A phenylalanine on one of the target's helices is the landmark of this site, where all three binding loops of the starting nanobody converge. The target is a cobalamin adenosyltransferase-like domain-containing protein from Thermoproteaceae. Every structure described here is a model, and every binding outcome is a prediction drawn from those models.

Target sequence: MPVVSKPCIYAGTCPGDLGDTEVLWFGRQLCVSKASGIIKVFGALETALSYINAAAVLCRRQRKCLMRAYWSLFYLGFYLSTGAEKYYTKSVSMLQKAVRCVYPMLSDTPLGWLICLDRCCATINNARVWVRWVERRLAAVEEGREAIFVLNHLGSLLFELMRTRHHAVKTASGYTVVKPQKAHPPPVWLNEENTTASPS

Starting nanobody: DVQLVESGGGLVQPGGSLRLSCAASESIAGIIAMAWYRQGPGEQRELVAVIMNDGDTNYADSVKGRFTISRDNAKNMVYLLMSNLRPEDTAVYYCNRINAGPWGQGTQVTVSS

Structure prediction before any mutation:
Amino acid sequence: MPVVSKPCIYAGTCPGDLGDTEVLWFGRQLCVSKASGIIKVFGALETALSYINAAAVLCRRQRKCLMRAYWSLFYLGFYLSTGAEKYYTKSVSMLQKAVRCVYPMLSDTPLGWLICLDRCCATINNARVWVRWVERRLAAVEEGREAIFVLNHLGSLLFELMRTRHHAVKTASGYTVVKPQKAHPPPVWLNEENTTASPS
Amino acid sequence: DVQLVESGGGLVQPGGSLRLSCAASESIAGIIAMAWYRQGPGEQRELVAVIMNDGDTNYADSVKGRFTISRDNAKNMVYLLMSNLRPEDTAVYYCNRINAGPWGQGTQVTVSS
């Protein structure tokens, strides 16, 4: 019996012999250059997921929030692969849960150039940088630009999580060192909203 | 690393039904998404259906309402029940993970009057 193998030109199954690879993009199984914008999007996405996961392992207090961010980004990847709107909806839902998780931890310290002073903070920052790279790579391709909404918010959320850790902020007079405590209680106005909703 | 063997294809008349099976060489319980794809003559391989490890499913518009994907993690099996088959469903059908691994040989489905 002759040995039958699938040629690269059929099915797009090029096992990388010529610098090509297969990728599922909006429901289509493509054979593309490894240097293509689509591969760069998924490469950056996988790296960002890896760093969020590493941060969740290191950051006990932030772990729940980080895993919500992880699943938000994960489902975003499934949306880009399948084109299925339900995965975009799941991504946004997890993003909303991640935002609600971070809200009680928000810091009152001044915003500015932040230098991480613990490993958790630094690892979250690595995830943040790679989320921004996903955003940049995605902006360069034709489909899926609505995913930038999620990426923008994930980037901001990861930055806020960094501010809940030991860090320094650069000021004109030098550095201000911050070592935040656990999450703050909710702002008083959230509780007062419930007391002012008399007719409901 | 996961090897996949597709079966259950054949020749069927329009309106007919077939059940495709996909046997995995390793546990699929930890694989978040399994999928069926198809490739018609001279066409690009395309996604047909997805099933998540929690049972959630998604279908290409062309097969929605006619095809049902299912998975049995205990048996390491993924299935595609195809109903009300049409000539345009003629293709080689493959199962795989999403963006991972080599392809199996596939199983031929031919819908002809």

Numbering runs sequentially along each chain, without an antibody scheme. On the target, the landmark Phe78 shares a helical surface with Phe74, Ser81, Thr82, Lys86, Tyr87 and Lys90, beside strands carrying Glu22, Leu24 and Gln29. All mutations are in the binder.

## Round 1: I32F and N58S

In the starting binder, Ile32 of CDR1 touches the target's Trp71, Phe74 and Phe78, while Asn58 of CDR2 rests against Ala84 and Lys86. Computed binding goes up, and both mutations are kept. Phe32 meets Phe74 and Phe78, Ser58 retains only Lys86, and binder Arg45 loses its salt bridge to target Glu22. Ring-to-ring contact may outweigh the losses, though the two mutations cannot be separated.

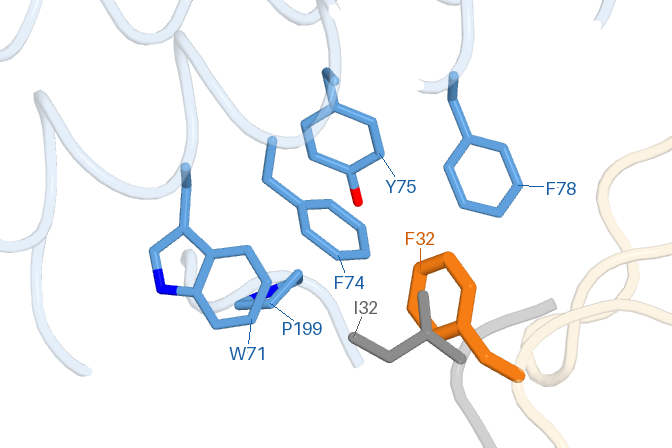
I32F beside target Trp71, Phe74, Tyr75 and Phe78, with the old side chain gray, the new one orange and target residues blue. Only one of the repeated predictions is pictured each time, with dashes for its possible hydrogen bonds; some don't hold up in repeat predictions, and the text doesn't count them.

## Round 2: M52L and N99Q

Met52 in CDR2 lies against target Phe78 and Tyr87, and Asn99 in CDR3 hydrogen-bonds to the backbone of target Leu24. The pair is predicted to be advantageous and is carried forward. The binder repositions, leaving Leu52 only grazing Phe78, Tyr87 and Lys90. Gln99 keeps the backbone bond and adds contact with Leu24 and a hydrogen bond to Ser81, so its longer reach may contribute.

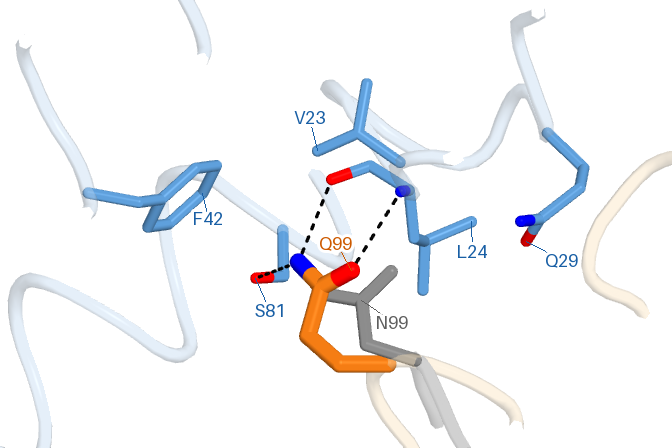
N99Q with target Val23, Leu24, Gln29, Phe42 and Ser81.

## Round 3: F32Y and Q99L

In the best design so far, Phe32 nestles against target Phe74, Tyr75 and Phe78, and Gln99 bonds to Leu24 and Ser81. This variant is strongly disfavored by the calculation and yields no reliable complex. Leucine cannot make side-chain hydrogen bonds, and tyrosine brings a hydroxyl to a largely nonpolar patch; either could be responsible.

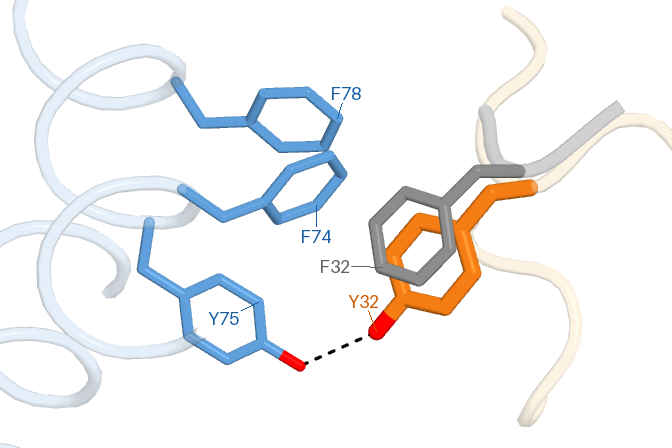
F32Y among target Phe74, Tyr75 and Phe78.

## Round 4: L52Y and I98L

Leu52 sits at the fringe of target Phe78, Tyr87 and Lys90, while Ile98 of CDR3 touches Leu24 and Phe78. Computed binding goes down sharply. With the binder's placement uncertain, crowding by tyrosine and a poorer fit of leucine's different branching are only possibilities.

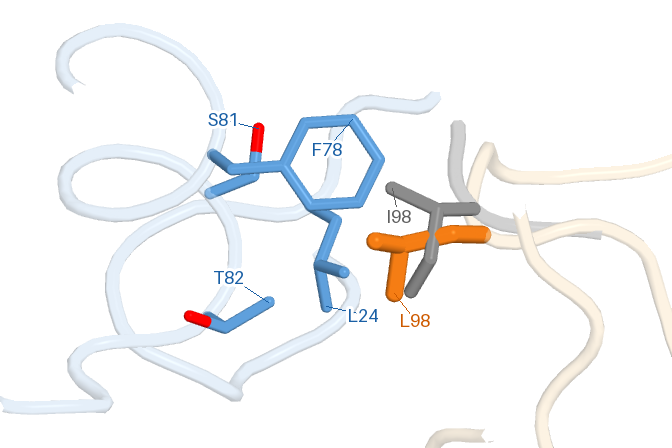
I98L laid onto the earlier pose, near target Leu24, Phe78, Ser81 and Thr82.

## Round 5: D56T and S58N

Asp56 of CDR2 forms salt bridges with target Lys86 and Lys90, and Ser58 by now touches and hydrogen-bonds to Tyr87. The variant underperforms badly in silico, with no dependable binding mode. Since the starting design accommodated Asn58, suspicion falls more on removing the negative charge facing the lysines.

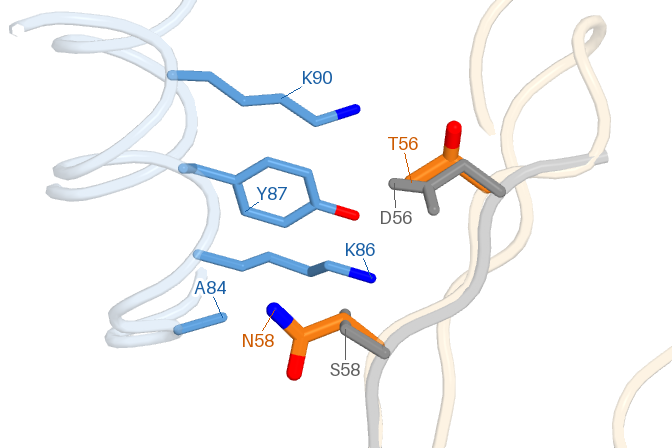
S58N and D56T laid onto the earlier pose, near target Lys86, Tyr87 and Lys90.

## Round 6: D56E, S58D and Q99E

These mutations replace Asp56 at the target's lysines, Ser58 at Tyr87 and Gln99 at Leu24 and Ser81. Together they are predicted to be very damaging, and the complex is left undefined. Extra acidity is apparently not enough. Glutamate at 99 lacks glutamine's hydrogen-bond donor, and neighboring acids at 56 and 58 might repel each other.

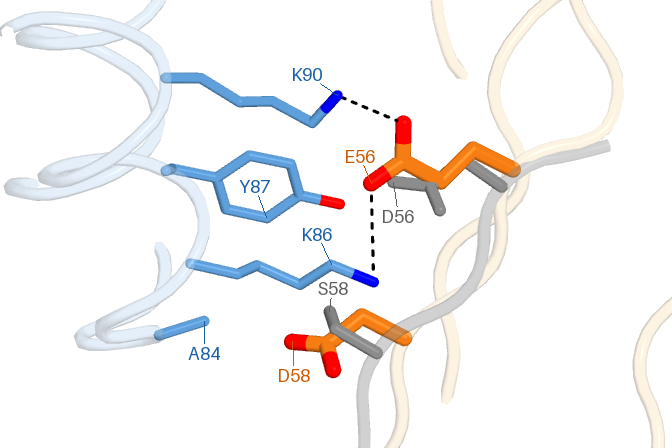
S58D and D56E near target Ala84, Lys86, Tyr87 and Lys90.

## Round 7: F32I and N53I

Phe32, on the target's aromatic cluster, returns to isoleucine, and CDR2's Asn53, which has no lasting target contact, becomes isoleucine too. The calculation heavily disfavors the pair and settles on no clear arrangement. Losing the ring may matter, but the starting design docked with Ile32, so an effect of Ile53 on the loop is also possible.

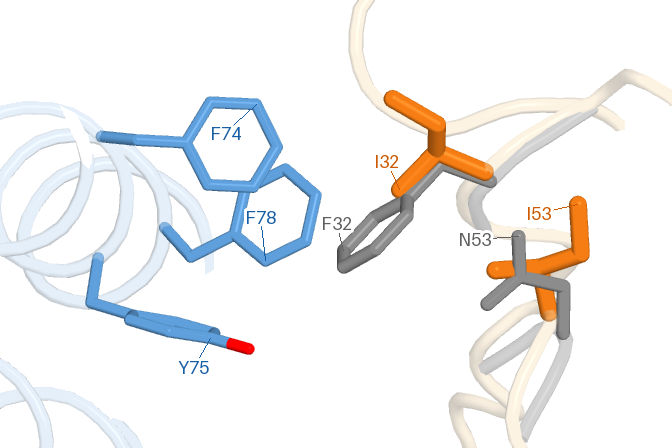
F32I and N53I, shown with target Phe74, Tyr75 and Phe78.

## Round 8: A33F, L52D and D56H

Ala33 of CDR1 touches target Phe78, Leu52 brushes the same ring, and Asp56 pairs with the lysines. Computed binding falls steeply, and no trustworthy geometry emerges. Any of the three could hurt, by adding bulk at close quarters, putting a charge beside aromatic rings or removing the salt bridges.

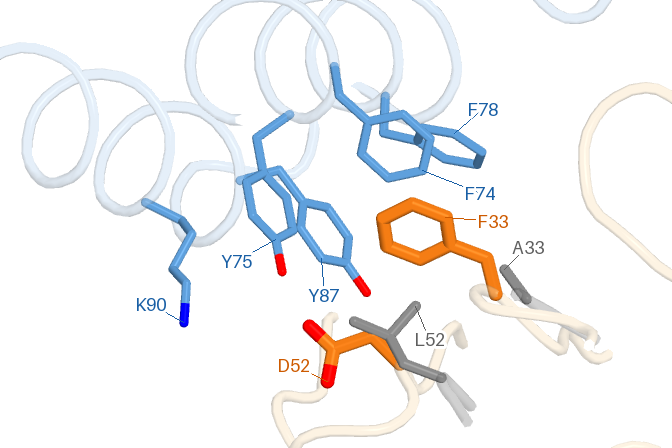
A33F and L52D near target Phe74, Tyr75, Phe78, Tyr87 and Lys90.

## Round 9: D56E and T57Y

Asp56 bridges both target lysines, and its neighbor Thr57 hydrogen-bonds to Lys86 through its own backbone. The variant underperforms in silico, though less severely than those of rounds 3 to 8. The binder moves, Tyr57 preserves the backbone bond and Leu52 closes on Phe78, but Glu56 reaches only Lys90. The shorter aspartate may be better placed to engage both lysines.

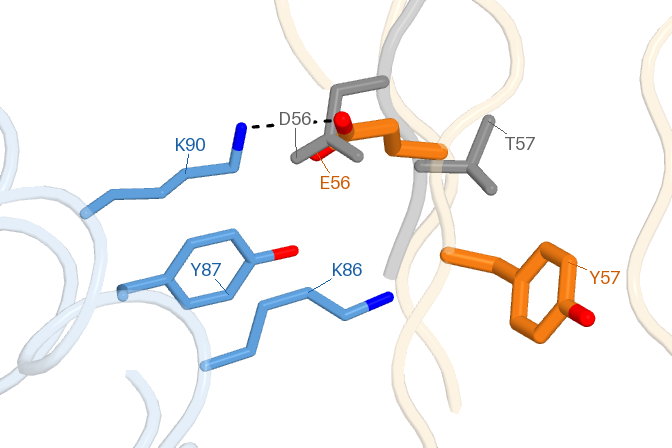
D56E and T57Y with target Lys86, Tyr87 and Lys90.

## Round 10: F32L and I98T

Phe32 and Ile98 both touch target Phe78, with the former also meeting Phe74 and Tyr75 and the latter Leu24. Replacing them is predicted to be highly damaging, leaving no convincing complex. Both new side chains are smaller, and threonine is polar, which plausibly thins the hydrophobic cover around Phe78.

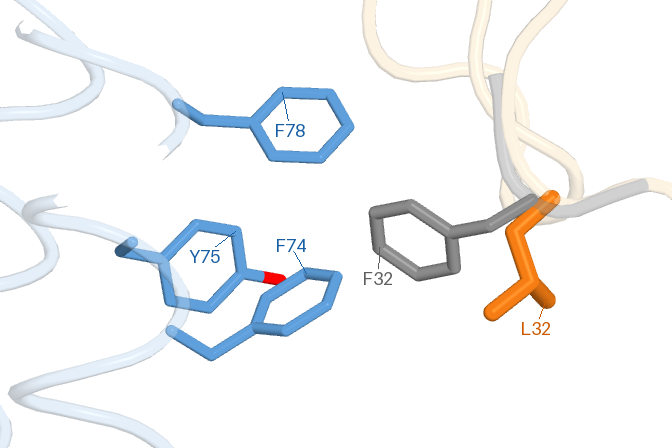
F32L laid onto the earlier pose, beside target Phe74, Tyr75 and Phe78.

## Round 11: A33L, D56K and S58D

Ala33 faces target Phe78, Asp56 the lysines and Ser58 Tyr87. This combination is strongly disfavored by the calculation, which cannot place the binder with certainty. Lys56 would set a positive charge against two others, and Leu33 may be too large, but neither is tested alone.

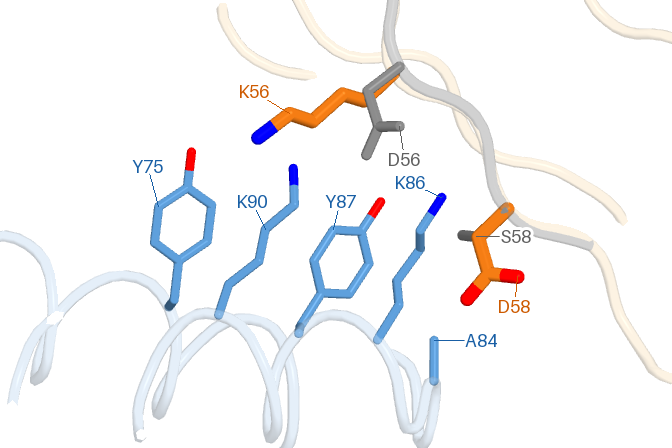
D56K and S58D laid onto the earlier pose, near target Lys86, Tyr87 and Lys90.

## Round 12: F32L and A33Y

Both mutations fall in CDR1, where Phe32 meets the target's aromatic cluster and Ala33 adjoins Phe78. Computed binding drops a long way, and the docking is unresolved. Moving the ring one position along does not appear to compensate, perhaps because there is little room at 33.

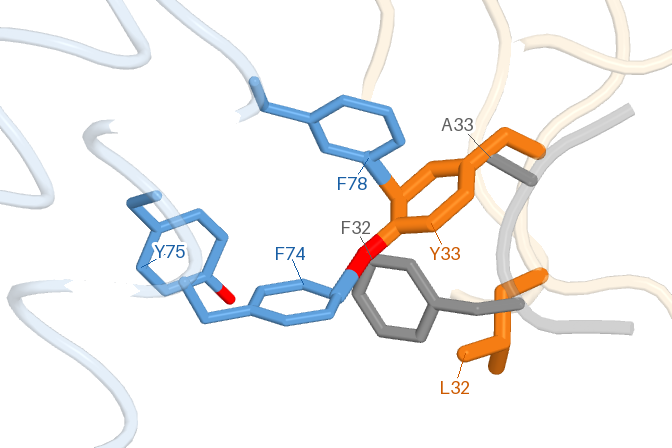
F32L and A33Y beside target Phe74, Tyr75 and Phe78.

## Round 13: F32M and D56W

Methionine replaces the ring that meets target Phe74, Tyr75 and Phe78, and tryptophan replaces the acid paired with Lys86 and Lys90. The result underperforms by a wide margin in silico and gives no credible complex. Giving up aromatic contact and charge pairing together is a likely cause.

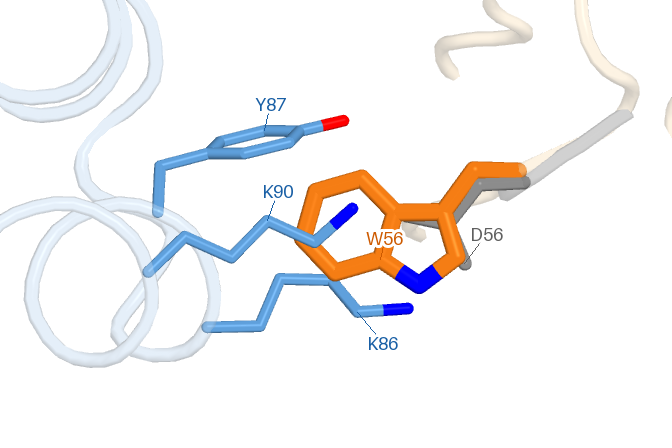
D56W laid onto the earlier pose, near target Lys86, Tyr87 and Lys90.

## Round 14: I31V, F32I and N53T

Ile31 of CDR1 and Asn53 make no persistent target contact, whereas Phe32 lies on the aromatic cluster. The set is predicted to be very damaging. In a displaced complex, Ile32 touches target Trp71, Phe74 and Phe78, and Val31 and Thr53 stay clear. Binder Gln99 draws against Ser81, but Ser58 loses Tyr87. The contacts do not fully explain so large a drop, though it fits a preference for Phe32.

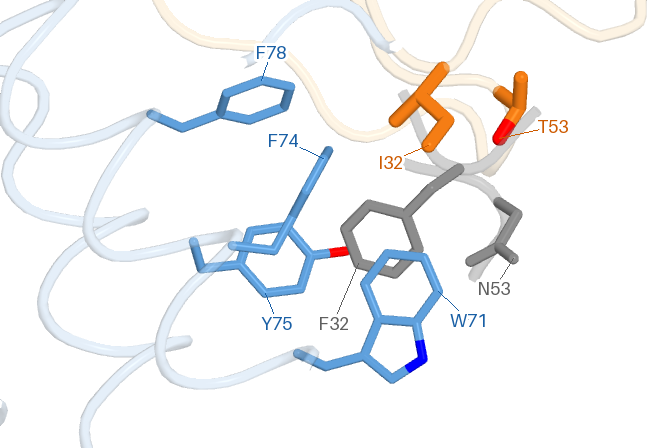
F32I and N53T, shown with target Trp71, Phe74, Tyr75 and Phe78.

## Round 15: D56K and T57I

Asp56 holds the two target lysines, and the backbone of Thr57 bonds to Lys86. Computed binding goes far down, with no well-defined complex. Isoleucine could in principle keep a backbone bond, as tyrosine did, so charge reversal is the likelier cause.

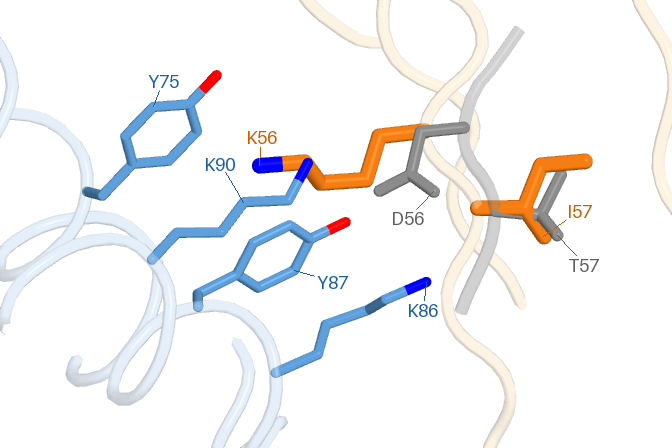
D56K and T57I laid onto the earlier pose, near target Lys86, Tyr87 and Lys90.

## Round 16: L52I and Q99Y

Leu52 skims target Phe78, Tyr87 and Lys90, while Gln99 links Leu24 and Ser81. The calculation strongly disfavors this pair and finds no secure fit. A rigid tyrosine probably cannot reproduce the amide's hydrogen bonds, although the altered branching at 52 may also count.

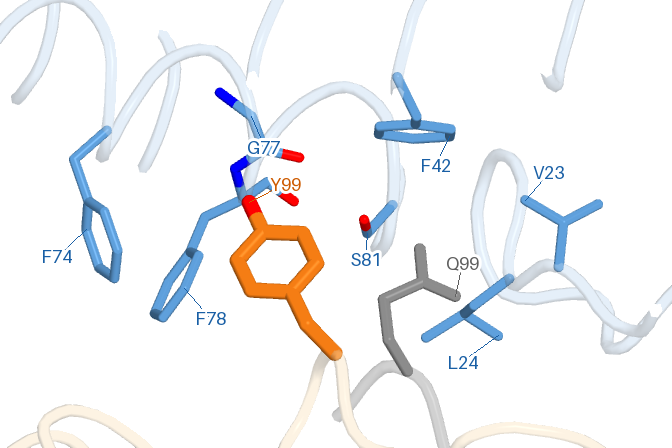
Q99Y among target Leu24, Phe42, Phe74, Phe78 and Ser81.

## Round 17: I31V, V50L and A100G

Ile31 and CDR3's Ala100 have no regular target contact, and Val50 of CDR2 only just reaches target Thr82 and Tyr87. The variant outperforms the best design so far in silico, and all three mutations are kept. Leu50 fits against Phe78, Thr82 and Tyr87, while Val31 and Gly100 remain out of contact. Binder Leu52 closes on Phe78, Ile98 gains Thr82, and Asp56 hydrogen-bonds to Tyr87 as Ser58 lets go of it. Leucine plausibly fills a gap, though its effect is not isolated.

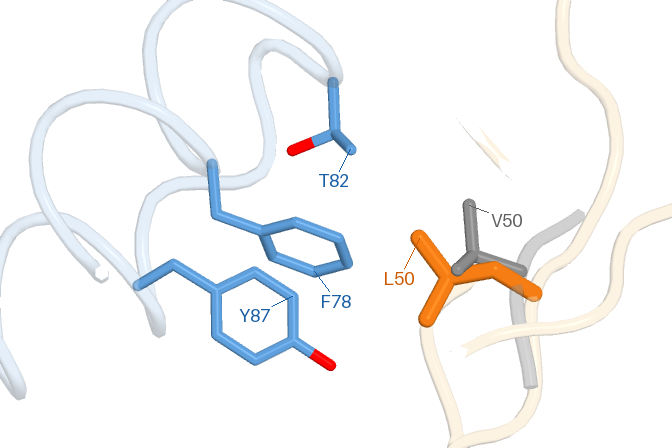
V50L with target Phe78, Thr82 and Tyr87.

## What the predictions favor

The round 17 design is the best overall, with a confidently modeled interface and much better predicted binding than the start. It carries I31V, I32F, V50L, M52L, N58S, N99Q and A100G.

Final nanobody: DVQLVESGGGLVQPGGSLRLSCAASESIAGVFAMAWYRQGPGEQRELVALILNDGDTSYADSVKGRFTISRDNAKNMVYLLMSNLRPEDTAVYYCNRIQGGPWGQGTQVTVSS

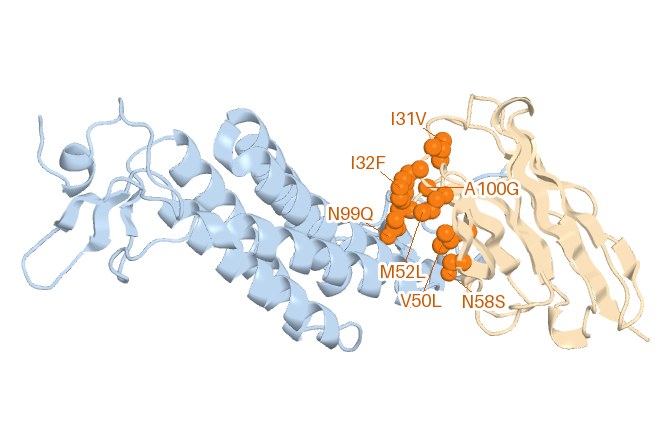
The final complex, with the target pale blue, the binder pale orange and side chains that differ from the start as orange spheres.

The predictions favor a hydrophobic enclosure for target Phe78: an aromatic Phe32, a small Ala33, and aliphatic Leu50, Leu52 and Ile98. At the edges, they favor a short acid at binder position 56 for Lys86 and Lys90, and glutamine at 99 for Ser81 and the Leu24 backbone. The binder's framework, never mutated here, covers the target's strands and adjoining loop, with Tyr37 and Leu47 on Leu24, backbone bonds from Arg45 to Gln29 and Leu47 to Gly27, and Trp103 bonding to Glu22.

Because mutations always come in groups, each individual preference is an inference. With that caveat, the predictions argue against replacing Phe32, enlarging Ala33, putting polar groups at 52 or 98, removing or reversing the charge at 56, and giving up the amide at 99.